User: My target is a heme oxygenase from Acidobacteriota, and my starting design is a 78-residue minibinder.

Target: MSIMQRLKEATRKQHEELEQAVDLMSETLSIEDYKSKLLKFYRFYSFIEPRLASFEWDLFGYDFPKRRKLPLLLKDLQSLDIMNEAKKLEGWEGLPDLNGSIGKAFGCLYVLEGANLGGQVISRHLKLRLGLDESNGAAFFSGYGKETATAWKEFGIILENFASEYQNDEEIISGANETFEGFARCFRETYVLDLKI

Starting design: MKEKIKKVKEAFEELVNNGSFYDDNPSDEDYEILLALALLLVEIDPDMSPSDAEMLALLKFPKEVFKILDEELEKEDQ

Backbone model:
């Protein structure tokens, strides 16, 4: 069984639970709901992307600088005028604990790259309900655009080659599971603005 | 809804039959058909996640797509 299939089976339930908690497909989605959820994405990505940046992705053919999502989130936060709120969320720490493991880091990337699947549907919903697109608040969900299938397939090949060479499926799966747990924790944790009267 | 499902199914079937569905770099027109399909899957199935819909429409699962659309056409006849 391939690492991609093993990951899909091992993480399917956590992925479904996270998508339900994120819940961006509501017909009654407000701009305030969207902003709140975008800030939680920022909290997680501002934690995890700097840690992922410490790995030498070039050795595996993965173009990490080109695939970063944090710049897209920052663009959206600026467009929506919530950068001050976002700065209050910096410094969150949780899971995954990559601990210098390239195997766990690939597991983390599986979750982050997989999160782009669904982004085109969500992006269309944001346009229809809130008038948002990549220019005014929905760059993060617009992601790779029509390149989404190509980007996912390219990542899958890179991960399959890595797993075949390193024989470390359990490390990769551990990293993916921790990443889903970290996402879920990040979405559940209260921040100062949630506590204001 | 039945007519929307039929129109999208016919457009998707043509993409599959002429091989365009298997092109990883679709034309803008073909991409809009694939995205319309993904949106339709989310609309007709309350358990369909955005990620599953995109995977089915964009990533080479035409048998599963046709099964879902055909089952829904049978229900819409009620």
């Amino acid at each position: 069984m391939s690492i991609m299939q093993r990951l899909k089976e091992a993480t399917r339930k956590q992925h479904e639970e996270l998508e339900q908690a994120v819940d961006l497909m509501s017909e009654t989605l407000s701009i305030e709901d969207y902003k709140s959820k975008l800030l939680k994405f920022y909290r997680f990505y501002s934690f995890i992307e700097p840690r992922l940046a410490s790995f030498e992705w070039d050795l595996f053919g993965y173009d990490f600088p080109k695939r970063r999502k944090l710049p897209l989130l920052l663009k959206d936060l600026q467009s929506l005028d919530i950068m001050n709120e976002a700065k209050k969320l910096e410094g969150w720490e949780g899971l995954p604990d990559l601990n210098g493991s390239i195997g766990k880091a690939f597991g983390c990337l599986y979750v982050l790259e997989g999160a782009n699947l669904g982004g085109q549907v969500i992006s269309r919903h944001l346009k229809l309900r809130l008038g948002l697109d990549e220019s005014n608040g929905a760059a993060f969900f617009s992601g790779y655009g029509k390149e989404t299938a190509t980007a996912w397939k390219e990542f899958g090949i890179i991960l399959e080659n890595f797993a075949s060479e390193y024989q470390n499926d359990e490390e990769i799966i551990s990293g993916a599971n921790e990443t889903f747990e970290g996402f879920a924790r990040c979405f559940r944790e209260t921040y100062v603005l949630d506590l204001k009267i | 809804m039945k007519e929307k499902i039929k129109k999208v199914k016919e457009a998707f079937e043509e993409l599959v039959n002429n091989g365009s569905f298997y092109d990883d770099n679709p034309s803008d027109e073909d991409y809009e058909i694939l995205l319309a399909l993904a949106l339709l899957l989310v609309e007709i199935d309350p358990d369909m996640s955005p990620s599953d819909a995109e995977m089915l429409a964009l990533l080479k699962f035409p048998k599963e797509v046709f099964k879902i659309l055909d089952e829904e056409l049978e229900k819409e006849d009620q």

How does the binder sit?

Model: All structures and binding outcomes here are computational estimates, and none has been measured. The binder's second and third helices lie across the target's L117 to R124 stretch, with P50 nestled among target M25, G118, V121 and I122. Around this patch, binder S49 and S51 hydrogen-bond to target E19, while binder D24, D28 and E32 form salt bridges with target K153, K146 and R124, respectively.

User: Taking that as the reference, would S51Q/L59F help or hurt the interaction?

Model: Hurt, and badly, by prediction. In the binder's third helix, S51 hydrogen-bonds to target E19 and touches L117, while L59 rests on target A149, W152 and K153. The candidate has no reliable docked arrangement. Both replacements are larger, so crowding is plausible at either site.

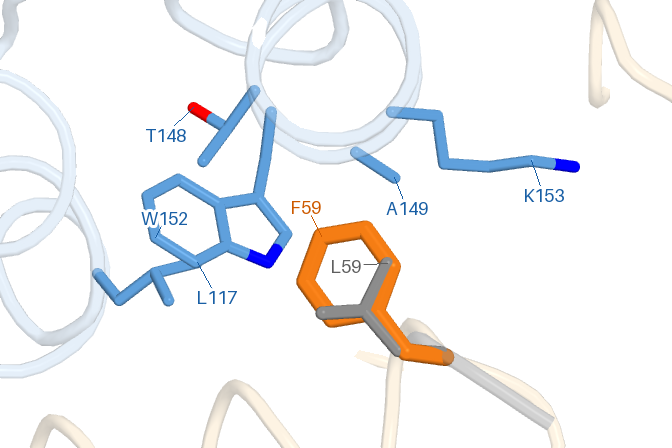
L59F near target A149, W152 and K153, overlaid on the reference pose, with the old side chain gray, the new one orange and target residues blue. Throughout, dashed lines are the polar contacts of just the one model drawn; the text counts only contacts that most of the models share.

User: Is S49D a stronger or weaker binder than the reference?

Model: Much weaker, the prediction says. S49, in the loop before the third helix, hydrogen-bonds to target E19, and with aspartate there the binder finds no convincing placement. The site probably suits a small hydroxyl, and a negative charge beside a glutamate may add repulsion.

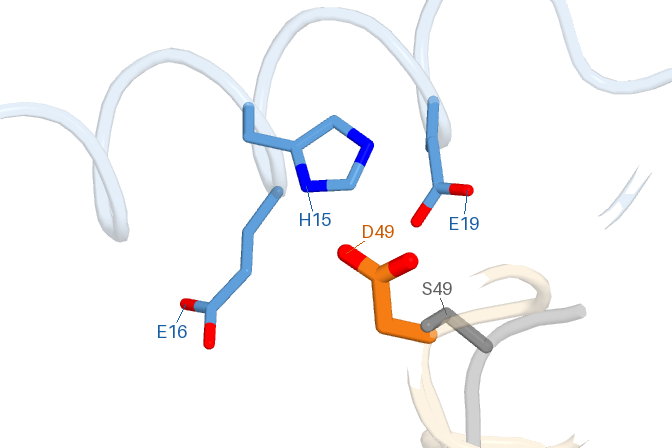
S49D near target H15, E16 and E19, overlaid on the reference pose.

User: Does L35F/L59F bind more tightly or more loosely?

Model: More loosely, as modelled. L35, in the binder's second helix, lies against target Q120 and R124, and L59 against the patch around W152. Rigid rings may fit these surfaces less well than leucines, but the candidate's position is too uncertain to show which is at fault.

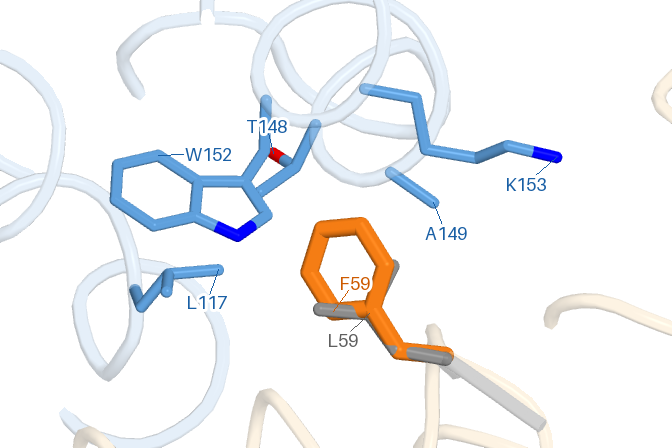
L59F near target A149, W152 and K153, overlaid on the reference pose.

User: What would you expect S49H/L59Y to do to binding?

Model: Probably weaken it greatly. Rings replace both the serine that bonds to target E19 and the leucine beside target W152, and no dependable complex emerges. Every candidate so far with an aromatic at binder position 59 loses, though always alongside another change.

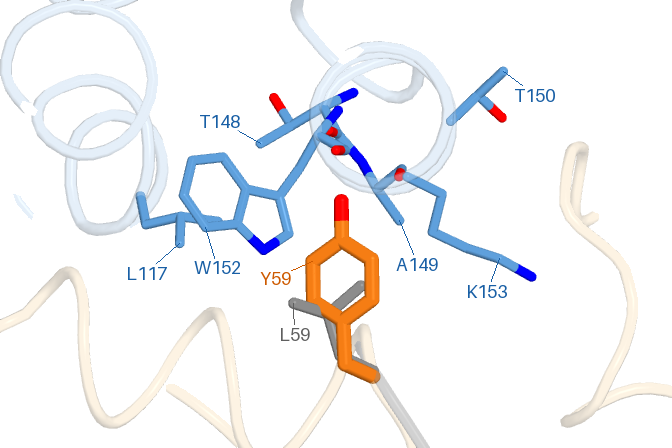
L59Y near target A149, W152 and K153, overlaid on the reference pose.

User: Would ordering D28S/S49N give me a better binder?

Model: No, a far worse one is predicted, with no settled binding mode. D28S removes the charge that pairs the second helix with target K146. Asparagine at 49 could still donate a hydrogen bond to target E19, but may lack the fit of serine. Either change could be responsible.

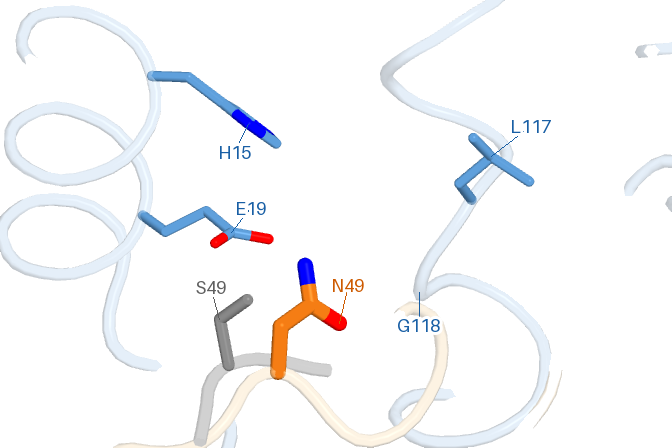
S49N near target H15 and E19, overlaid on the reference pose.

User: Would Y31W/E54K help or hurt?

Model: It is predicted to hurt severely. Y31, in the second helix, hydrogen-bonds to target Q120 and leans on K146. E54, in the third, accepts hydrogen bonds from the target backbone from G118 to V121. The candidate cannot be placed with confidence. Tryptophan lacks the tyrosine hydroxyl, and lysine is long and positive where backbone NH groups face the binder, so both are suspects.

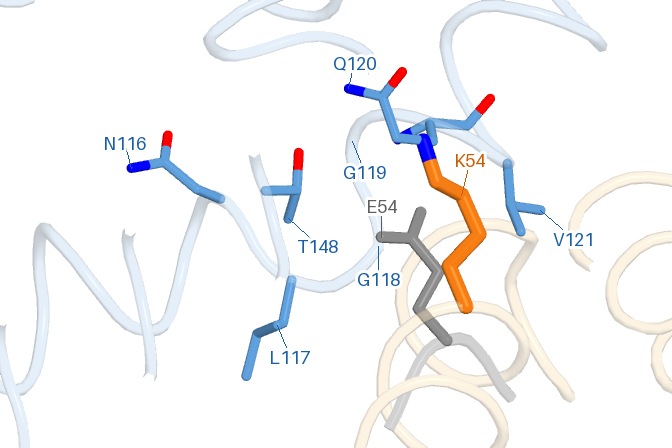
E54K near target G118, G119, Q120 and V121, overlaid on the reference pose.

User: Is Y31F/E54R stronger or weaker?

Model: Far weaker in the prediction, again without a trustworthy pose. Phenylalanine keeps the ring but cannot hydrogen-bond to target Q120, and arginine brings bulk and positive charge to the backbone around target G118. Their effects cannot be separated.

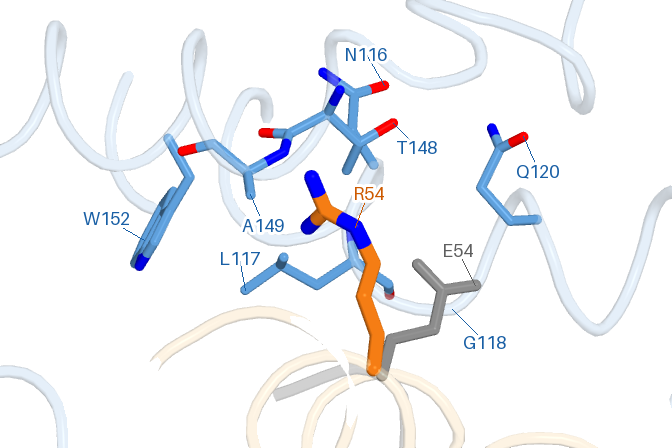
E54R near target L117, G118 and Q120, overlaid on the reference pose.

User: Does K63E bind more tightly or more loosely?

Model: More tightly, by prediction, so it becomes the reference. Position 63, in the binder's fourth helix, makes no lasting target contact as either residue. Binder E54 trades its packing on target V121 for L117, which hardly explains the gain. A more negative binder might suit this lysine- and arginine-bearing surface, but that is conjecture.

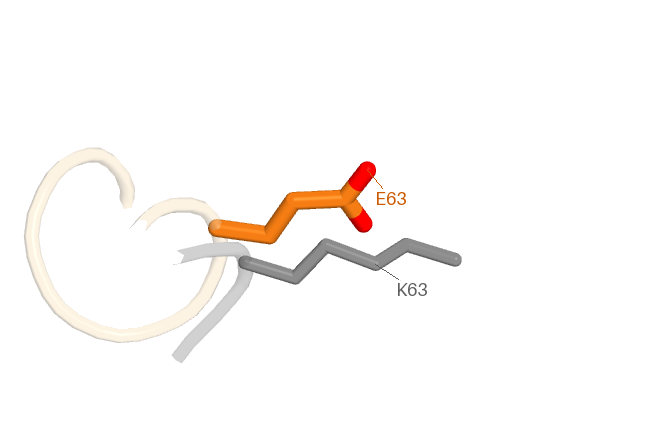
K63E, with no target residue close enough to be drawn.

User: What would you expect from L35Q/L59A on this reference?

Model: Probably much weaker binding, as no credible complex is found. Glutamine puts a polar group where L35 covers target Q120 and R124, and alanine shortens the side chain that reaches target A149 and W152. Lost hydrophobic packing at one or both sites is a likely reason.

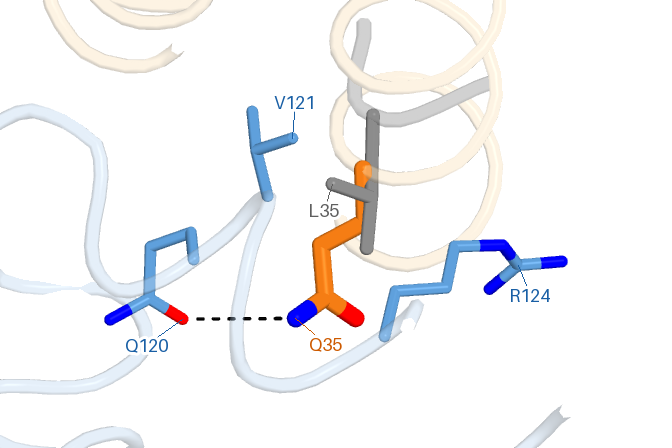
L35Q near target Q120, V121 and R124.

User: Would ordering P26H/E32L get me a better binder?

Model: No, the prediction is far worse and leaves the docking unresolved. Binder P26 hydrogen-bonds through its backbone to target K146, and proline's rigidity may hold that loop in shape. Leucine at 32, in the second helix, cannot replace the salt bridge to target R124. Either loss could matter.

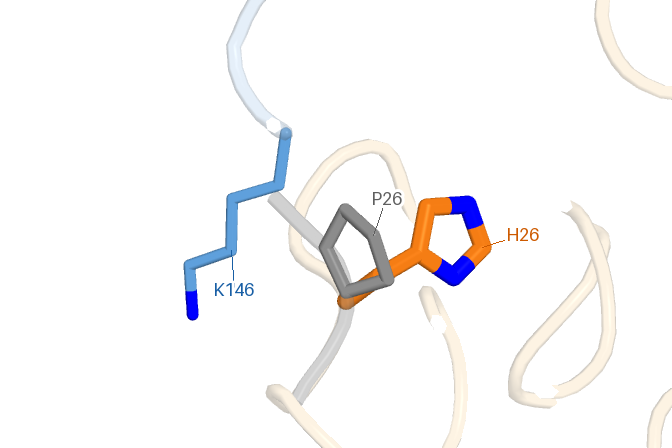
P26H near target K146, overlaid on the reference pose.

User: Would S20T/L39V help or hurt?

Model: Help, according to the prediction, and both changes join the reference. Binder loop position 20 has no persistent target contact before or after. In the second helix, L39 touches target V121 and R124, whereas valine touches only R124. Binder E54 moves its packing from target L117 back to V121, and binder L58 gains T148. The smaller valine may let the helices settle differently, although the threonine could also contribute.

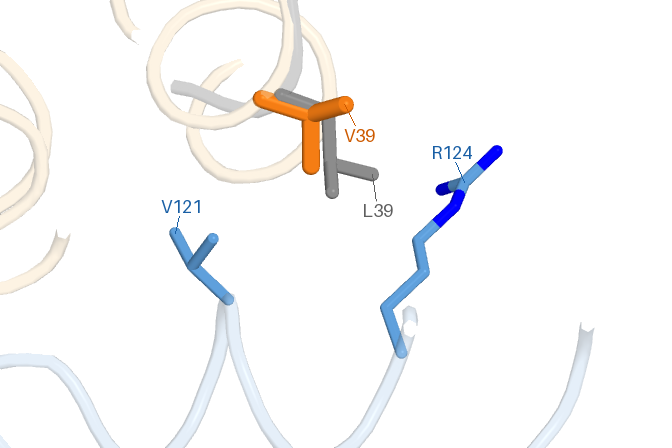
L39V near target V121 and R124.

User: Is L58F stronger or weaker?

Model: Neither, it is predicted to be about on par, so the reference stays. L58, in the third helix, rests on target T148, while phenylalanine only grazes A149. The ring appears tolerated but finds little to bury itself against.

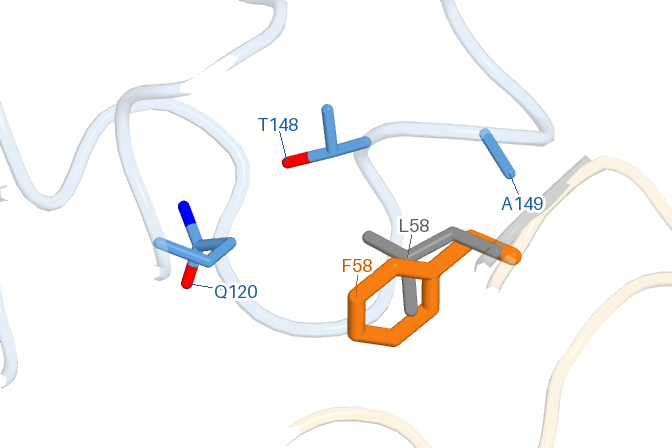
L58F near target Q120, T148 and A149.

User: Does P50Q/E54Y bind more tightly or more loosely?

Model: More loosely, as computed. At the start of the third helix, Q50 keeps target M25, G118 and V121, loses I122, and adds packing and a backbone hydrogen bond with E19. Y54 gives up the glutamate's bonds to the target backbone and lies across L117, Q120, T148 and A149. Binder Y31 gains a bond to target G145 and binder M55 meets L117, but binder N25, L58 and L59 lose T150, T148 and W152, respectively. The larger side chains may be displacing useful contacts.

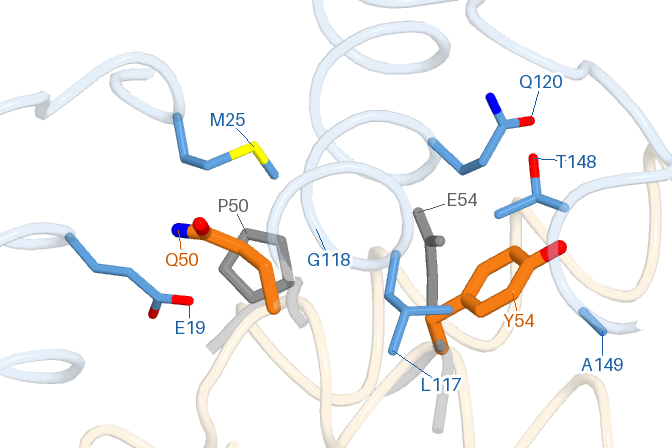
P50Q/E54Y near target E19, M25, L117, G118 and Q120.

User: What would you expect E54A/M55E to do?

Model: Probably strengthen binding, and this candidate becomes the reference. A54 gives up the bonds to the target backbone and simply sits on L117. Its neighbor M55 only brushes target K8 and L117, but E55 forms a salt bridge with K8. Binder A38 and V42 now reach target V121 and M25, and Y31 bonds to the G145 backbone, while binder N25, S51 and L58 lose their hold on T150, L117 and T148, respectively. Alanine may allow a closer fit and spare the cost of burying a charge, but the credit belongs to the pair.

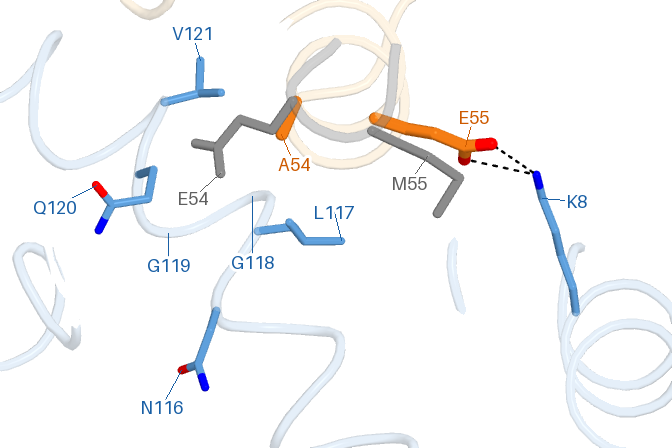
E54A/M55E near target K8, L117, G118 and Q120.

User: Would ordering Y31H give me a better binder?

Model: No, a worse one by prediction, so Y31 stays. Histidine keeps the hydrogen bond to target Q120 and the packing on G145 and K146, but loses the bond to the G145 backbone. The shorter side chain probably cannot reach both partners as tyrosine does.

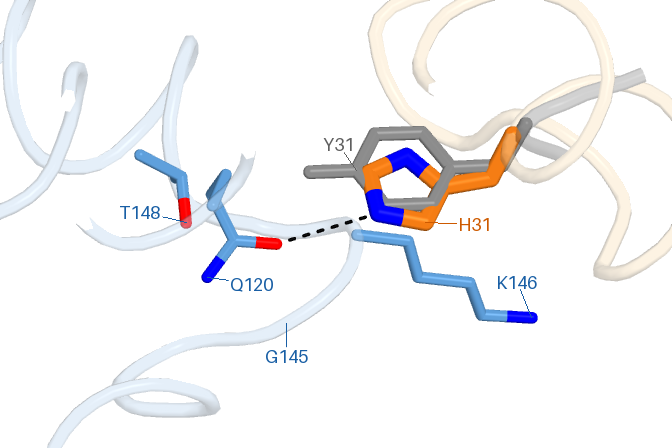
Y31H near target Q120, G145 and K146.

User: Which design comes out best overall?

Model: The one carrying S20T/L39V/E54A/M55E/K63E. It has a confidently modelled interface and is predicted to bind far better than the start.

Best design: MKEKIKKVKEAFEELVNNGTFYDDNPSDEDYEILLALAVLLVEIDPDMSPSDAAELALLKFPEEVFKILDEELEKEDQ

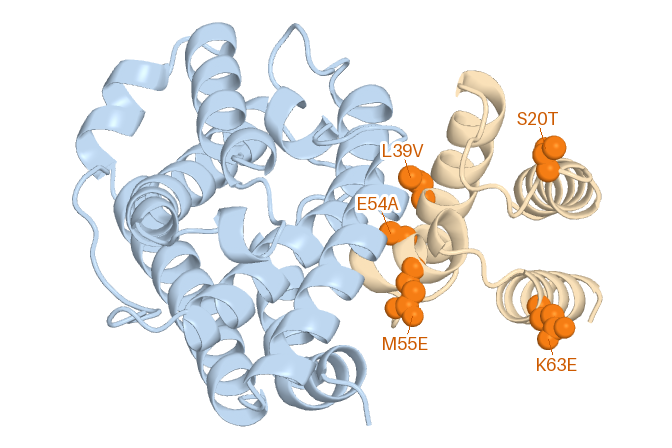
The whole final complex, with the target pale blue, the binder pale orange and side chains that differ from the start as orange spheres.

User: What does this target want from a binder?

Model: The predictions favor compact nonpolar side chains over the target's L117 to R124 stretch and nearby M25 and W152: binder L35, A38, V39, V42, P50, A54, L58 and L59. Around them they favor serines at 49 and 51 facing target E19, and a tyrosine at 31 linking target Q120 and G145. Acidic D24, D28, E32 and E55 meet target K153, K146, R124 and K8, and glutamate is preferred at 63, away from the interface.

The clearest things to avoid are aspartate at 49 and histidine at 31, each predicted to weaken binding on its own. Large or positive residues at 54, aromatics or alanine at 59, and replacements for L35, P50 or the rim's acidic residues also look unfavorable, though that evidence comes only from paired changes.